# Recognition of a DUF465 helical surface by a nanobody

A phenylalanine stands out on the helical face of the target, a DUF465 domain-containing protein from Rhodobacterales. Its aromatic ring lies at one end of a strip of alanine and leucines, bordered by lysines, an arginine and glutamates. The binder is a nanobody (VHH) of 125 residues. All structures and binding changes described here are computed, and none has been confirmed by measurement.

Target sequence: MWRTLPMAEMMHEIADDFPEFADKLTTMREADTGFAEKLAEYDLLNKKVIEAETREKPTHHFREEALKKKRALLKDEIYTVLSA

Starting nanobody: QVQLQESGGGLVQAGGSLRLSCTTSGFTFSILLISWFRQAPGEEREFVGAINSKGDSTDYADSVKGRFTISRDNAKNTFYLQMNSLKTEDTAVYYCAAMTPRPSGLNPDDDYDYWGQGTQVTVSS

A model of the two together, with the target as the first chain:
Amino acid sequence: MWRTLPMAEMMHEIADDFPEFADKLTTMREADTGFAEKLAEYDLLNKKVIEAETREKPTHHFREEALKKKRALLKDEIYTVLSA
Amino acid sequence: QVQLQESGGGLVQAGGSLRLSCTTSGFTFSILLISWFRQAPGEEREFVGAINSKGDSTDYADSVKGRFTISRDNAKNTFYLQMNSLKTEDTAVYYCAAMTPRPSGLNPDDDYDYWGQGTQVTVSS
């Protein structure tokens, strides 16, 4: 049986997607200002996607789809940096 | 330089039609979403409609559904807003806006990375 979670508990941090890079994520977030900004942008974008999916803010389905694509592209950029 | 530029605004009688254009230039990356917005004096900016990146699907605000149509011309890097059966309440400055893969910064209220300067549409009775 599925349990519905509160919005804040449904938020998924980028670190959960890259457990093998957990230490590098922490290190680079502190050492590289550009990377830290990219992570902060990902977190904001992820919040926007979750709000669109749960309809906490007015939205249309094309906006939701476009935000998901933007999130996926940013995640790929983060992975490229982590795996370098 | 990346730009969006609206054109085609003007004065039209109620019941009339007008076609707005949004010409894109300087984009070295794909556009994820093009949306049209409008703003009347003293009011907040209002969503009008959107077209996806492929140009094969559109969506509209309830207030314009059935009267407005968005389309694109890839050869001209231009998106159109066809406005039919215009009403006086359609009077506003109309803007096109683009969501792109580029970072938007940390502004939680700004989903769109690029905006045109706007074009005035005035519908007289």

Residues are numbered sequentially along each chain, not by an antibody convention. Each variant is made from the parent sequence, meaning the best design so far, and is compared with it.

## CDR1 and the ends of the binding surface

The predicted affinity of the L33I variant, set against the parent sequence, comes out even. Leu33 in CDR1 rests on the target's Phe62, Arg63 and Ala66, and isoleucine keeps all but Arg63. The binder's Leu32 gains contact with target Ala66, while its Pro101 leaves target Leu73. These small shifts appear to balance, and leucine stays.

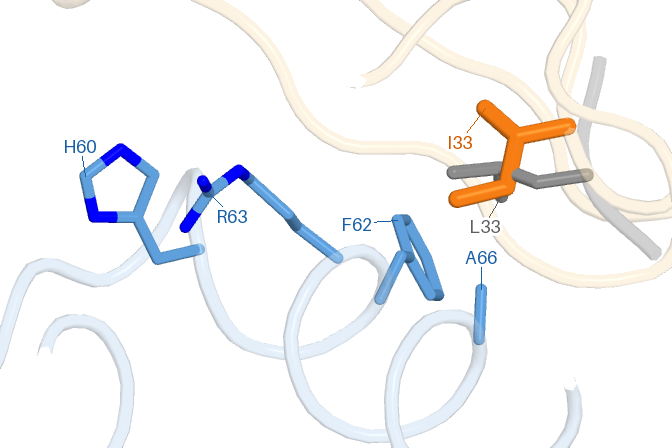
L33I beside target His60, Phe62, Arg63 and Ala66, with the old side chain in gray, the new one in orange and target residues in blue. Here and below, any dashes link polar atoms that lie close in one sampled model; a bond that most other predictions lack is treated as absent in the text.

Here S35H with D113W lowers predicted binding. The binder's Ser35 has no steady contact, whereas its Asp113 forms a salt bridge with target Lys70, which tryptophan cannot make. Lost charge pairing and crowding at position 35 are both plausible causes, but the variant cannot be placed reliably on the target. Neither substitution is kept.

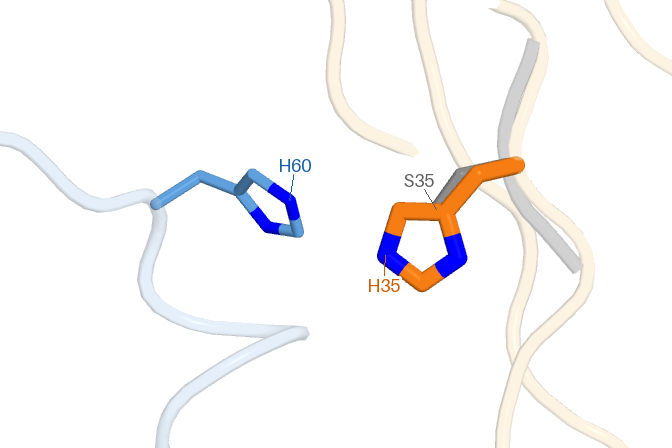
S35H near target His60, with the variant laid onto the parent's pose.

Should N107W be made, recognition of the target is expected to continue unaltered. Asn107 in CDR3 only grazes the target's Leu44 and Lys48, and tryptophan finds no lasting partner despite its size. The binder's Leu106 also slips off target Glu41 at no evident cost. The parent sequence stands.

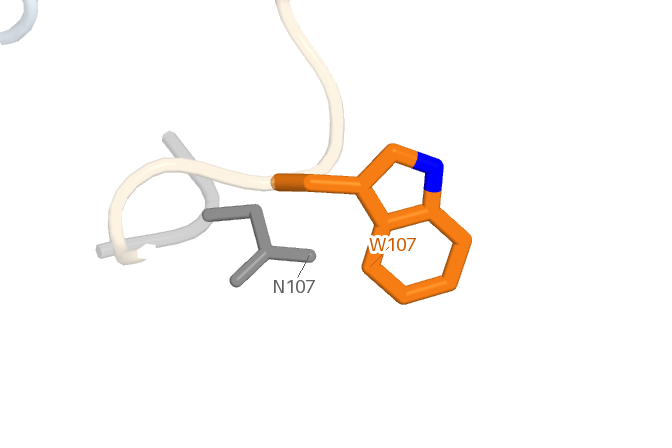
N107W, with no target residue near enough to be drawn.

The bottom line on L33Y is that modelled binding is unaffected. Tyrosine keeps the leucine's contacts and extends to target His60. Nearby packing grows and the binder's Ser57 gains a hydrogen bond to target His61, but its Leu32 and Pro103 lose target Lys70 and Glu41, respectively. Position 33 seems to accept several hydrophobic shapes without preference, and leucine is retained.

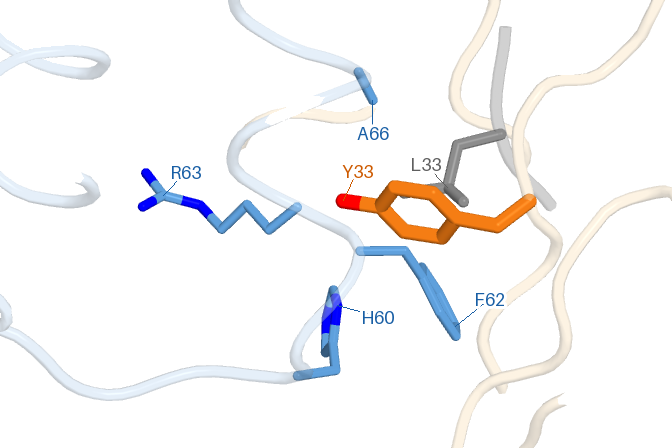
L33Y with target His60, Phe62, Arg63 and Ala66.

## The CDR3 loop and the edge of CDR2

The variant combining P101W and S104W is built from the parent sequence, and is predicted to be neither the stronger nor the weaker binder. Pro101 lies against target Leu73, and the tryptophan replacing it also covers Lys70, Leu74 and Glu77. Binder position 104 stays peripheral, trading a brush with target Lys70 for light contact with Lys38 and Glu41, and binder Pro103 leaves Glu41. The wider coverage brings no net gain, and the pair is set aside.

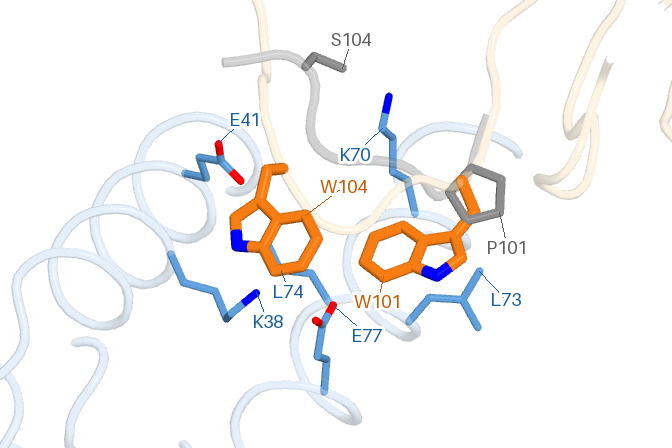
P101W and S104W with target Lys38, Glu41, Lys70, Leu73, Leu74 and Glu77.

Next to the parent sequence, the variant with T58I and L106F is computed to bind equally well. Binder position 58 skims target Phe62 as either threonine or isoleucine. Phenylalanine at 106 keeps the leucine's packing on target Ala40 and Glu41 and adds Leu44. Leucine may already supply what this patch rewards, and neither change is adopted.

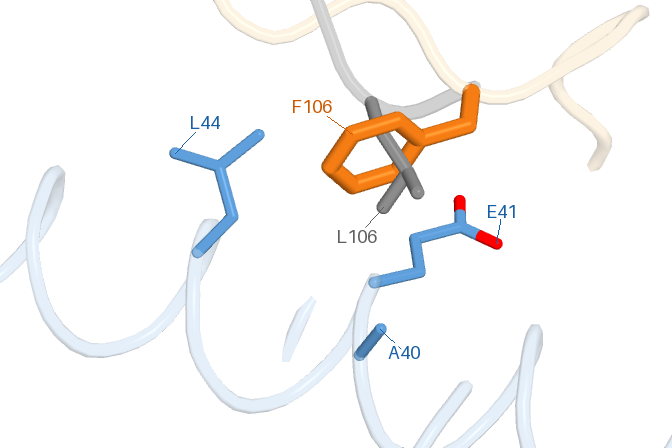
L106F with target Ala40, Glu41 and Leu44.

The modelled affinity of the S104R and D111G variant comes out level with the parent's. Arg104 finds no steady partner, and glycine gives up the salt bridges from the binder's Asp111 to target Lys48 and Arg63. However, the neighboring binder residue Asp110 releases Lys48 and engages Arg63 through a salt bridge and a backbone hydrogen bond. A nearby carboxylate thus appears able to stand in for the missing one. The parent is unchanged.

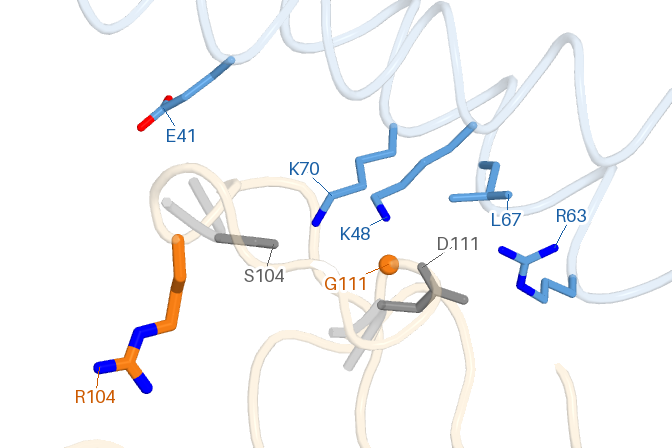
D111G and S104R with target Glu41, Lys48, Arg63, Leu67 and Lys70.

Here S53K with T58V keeps predicted binding steady. Neither serine nor lysine at binder position 53 holds a contact in this setting, and valine at 58 meets target Phe62 as lightly as threonine does. With the interface essentially undisturbed, the pair is not carried forward.

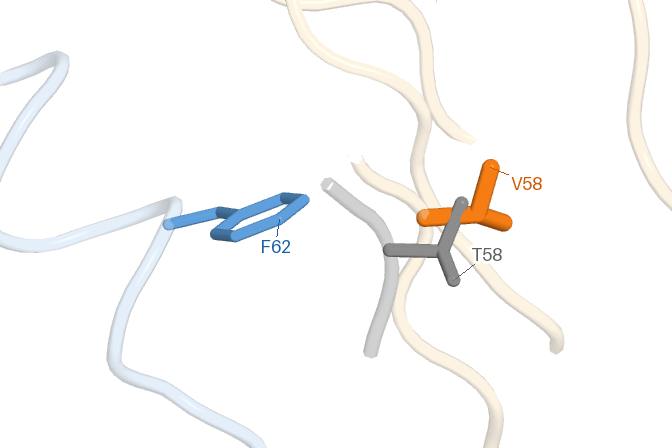
T58V beside target Phe62.

## Around the target's His60 and Phe62

Should S35V be made, recognition is predicted to improve. Ser35 has no steady contact, valine only just reaches target His60, and binder Pro103 loses its packing on target Glu41, so the contacts do not explain the gain. A small, branched hydrophobic residue may support the nanobody's own binding surface better. S35V enters the parent sequence.

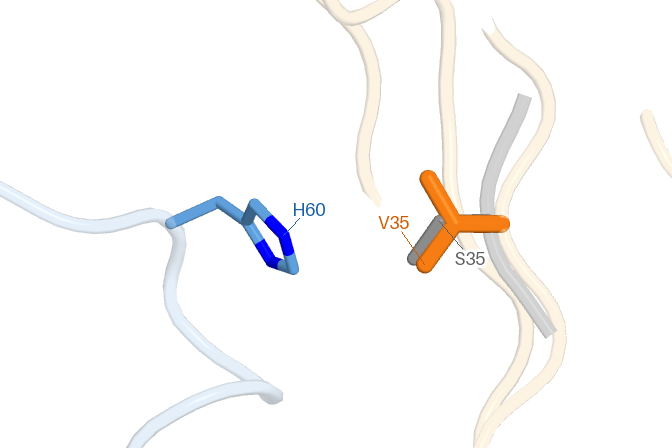
S35V near target His60.

For S57A with M99I, the computed result is improved binding. Alanine at 57 preserves the serine's contact with target Phe62 while removing a hydroxyl from beside the ring. Met99 lies on target Ala66, Leu67 and Lys70, and the less flexible isoleucine shifts to Arg63, Ala66 and Leu67. The binder's Pro108 now meets target Leu44, and its Asp111 adds packing and a backbone hydrogen bond to target Arg63 while giving up the Lys48 salt bridge. Binder Leu106 leaves target Ala40. A closer fit along the nonpolar strip is a reasonable inference, though the substitutions cannot be credited separately. Both are carried forward.

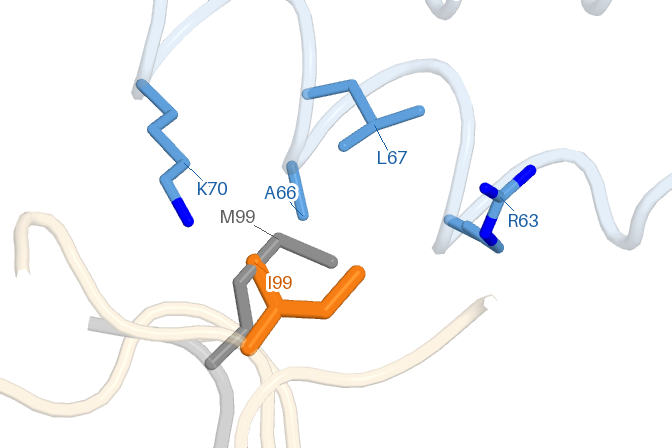
M99I with target Arg63, Ala66, Leu67 and Lys70.

The variant with D59N and S104R is built from this new parent, and is predicted to be the weaker binder. Asp59 hydrogen bonds to target His60 and packs against both His60 and Phe62, whereas asparagine keeps only Phe62. Position 104 has no steady contact before or after, and binder Pro108 loses target Leu44. A carboxylate may suit the histidine better than an amide does, but the paired change leaves this unproven. Both substitutions are dropped.

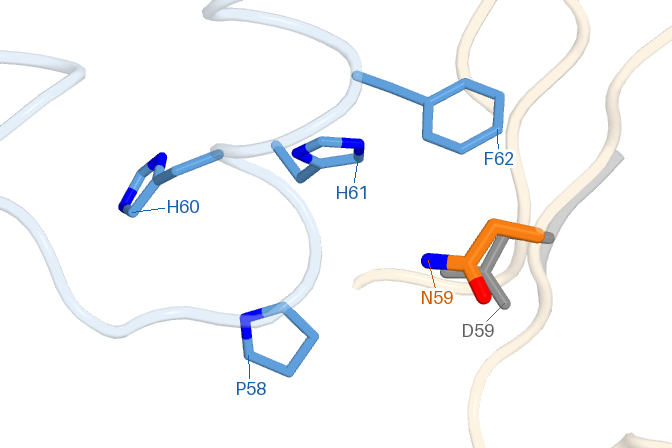
D59N with target Pro58, His60, His61 and Phe62.

Next to the parent sequence, the P101A variant is expected to bind equally well. Alanine replaces the proline's packing on target Leu73 with glancing contact at Lys70 and Leu73. Together with the earlier tryptophan variant, this suggests that side-chain size matters little here. Proline remains.

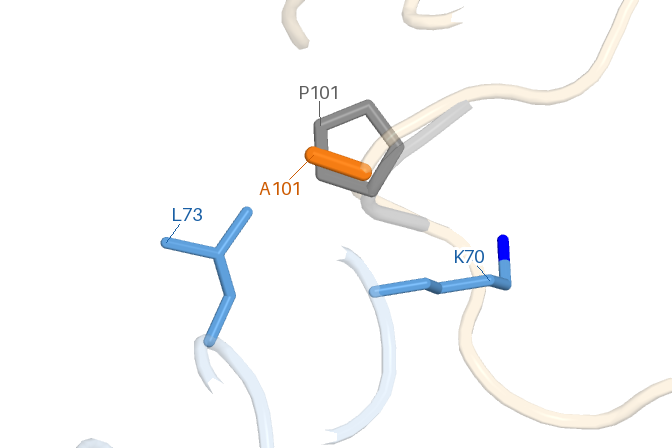
P101A with target Lys70 and Leu73.

The predicted affinity of the A50Y and T58I variant comes out far behind the parent's. Ala50 sits directly against target Phe62, but the variant adopts a different pose, in which Tyr50 meets target Glu41 and Leu44 and position 58 loses its slight contact with Phe62. One reading is that tyrosine fills the space the target's ring needs. T58I appeared earlier in a neutral pair, which fits this reading without isolating A50Y. The variant is discarded.

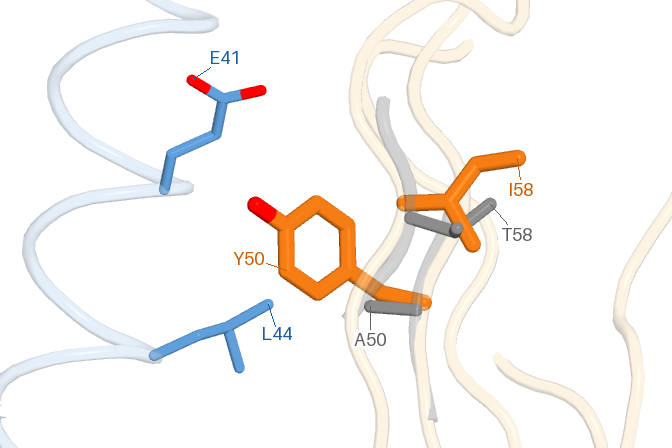
A50Y and T58I with target Glu41 and Leu44, the old binder laid onto the new pose.

## The loops and the target's Lys48 and Lys70

Here T100V with N107T raises predicted binding. Position 100 hydrogen bonds to target Lys70 through its backbone, and valine preserves that bond. Asn107 only brushes target Lys48, whereas Thr107 makes a backbone hydrogen bond to it, and binder Leu106 now packs against both lysines. The substitutions may together favor a loop shape that offers backbone carbonyls to the lysines' charged tips and leucine to their aliphatic stems. Both join the parent sequence.

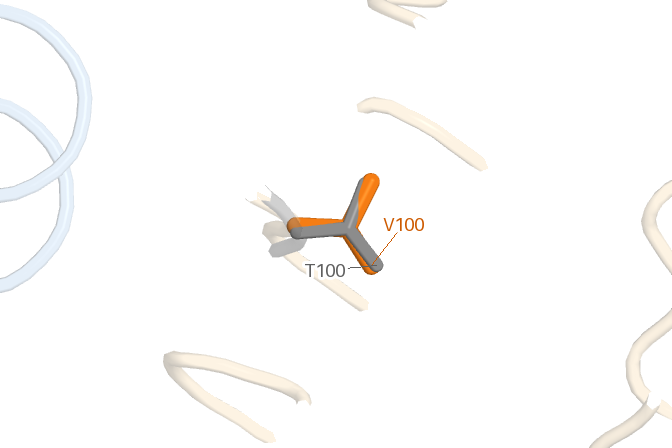
T100V, with no target residue near enough to be drawn.

Should F29S be made, recognition is expected to deteriorate. Neither side chain at this CDR1 position has a steady target contact, yet CDR3 rearranges. Its Ile99 leaves target Leu67 and its Val100 loses the bond to target Lys70, although its Arg102 gains a salt bridge to target Glu41 and packing on Leu74. Phenylalanine here commonly anchors CDR1 within the fold, so the effect is probably indirect. Phe29 stays.

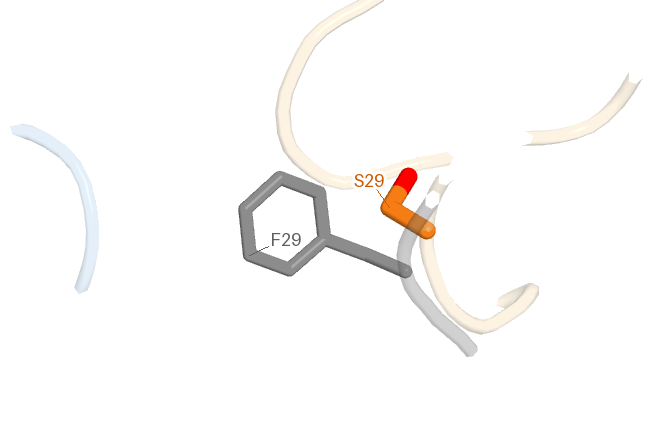
F29S, with no target residue within drawing range.

The modelled outcome of L106Q with D110Q is poorer binding. Gln106 only skims the target lysines against which leucine packs, while Gln110 keeps the aspartate's backbone bond to Lys48. Binder Pro103 gains contact with target Lys70, but the binder's Ser53, Ile99 and Ser104 lose target Lys69, Leu67 and Glu41, respectively. Weaker nonpolar packing and reduced negative charge near a basic surface could each contribute. The pair is rejected.

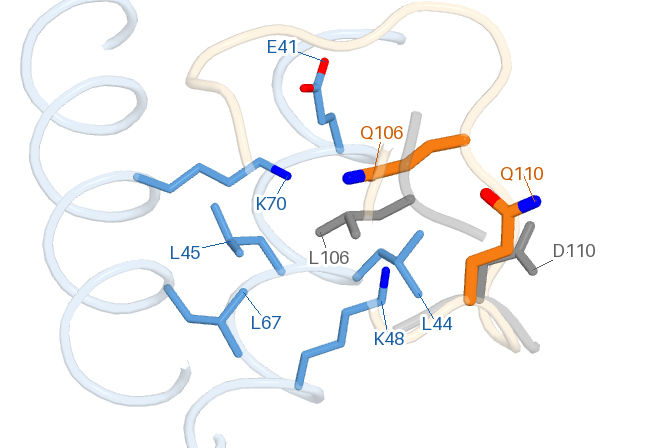
L106Q and D110Q with target Glu41, Leu44, Leu45, Lys48, Leu67 and Lys70.

Built from the same parent, the variant with L106D and D111Q is predicted to be the weaker binder. Despite its complementary charge, Asp106 holds neither of the target lysines that leucine touches. Gln111 keeps the packing and backbone bond to target Arg63 but loses the salt bridge. The binder's Ile99, Val100 and Ser104 also lose contacts, which new ones from its Arg102 and Pro103 apparently do not offset. Either substitution could be responsible, and neither is kept.

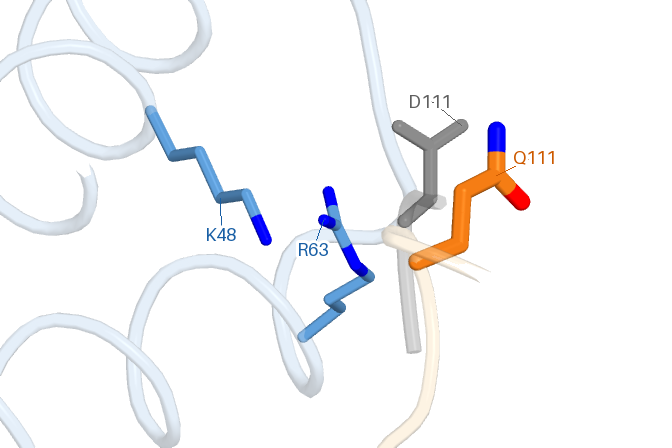
D111Q with target Lys48 and Arg63.

## The interface as a whole

The best design carries S35V, S57A, M99I, T100V and N107T. It is predicted to bind far better than the starting nanobody, and its interface is modelled with confidence.

Final nanobody: QVQLQESGGGLVQAGGSLRLSCTTSGFTFSILLIVWFRQAPGEEREFVGAINSKGDATDYADSVKGRFTISRDNAKNTFYLQMNSLKTEDTAVYYCAAIVPRPSGLTPDDDYDYWGQGTQVTVSS

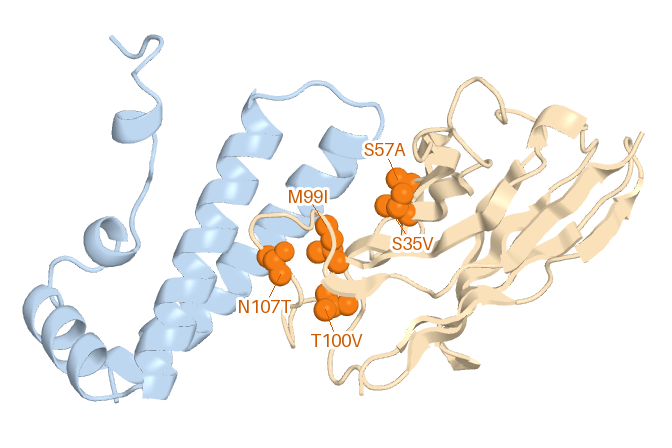
The final complex, with the target in pale blue, the binder in pale orange and side chains that differ from the start as orange spheres.

The predictions favor compact nonpolar residues along the target's Phe62, Ala66 and Leu67. On the binder, these are alanines at 50 and 57 beside the ring, a hydrophobic residue at 33 and isoleucine at 99, with valine at 35 and Phe29 as likely structural support. Acidic side chains are favored at binder position 59, near target His60, and at 111 and 113, which pair with target Arg63 and Lys70, although Asp110 may substitute for Asp111. In CDR3, the favored arrangement combines Val100 and Thr107, directs backbone hydrogen bonds to target Lys70 and Lys48, and lays a hydrophobic residue at 106 against those lysines.

The predictions caution against serine at binder position 29 and, on the evidence of paired substitutions, against bulky rings at 35, 50 or 113, polar residues at 106 and uncompensated loss of the acids. Larger side chains at 58, 101, 104 or 107 show no predicted benefit.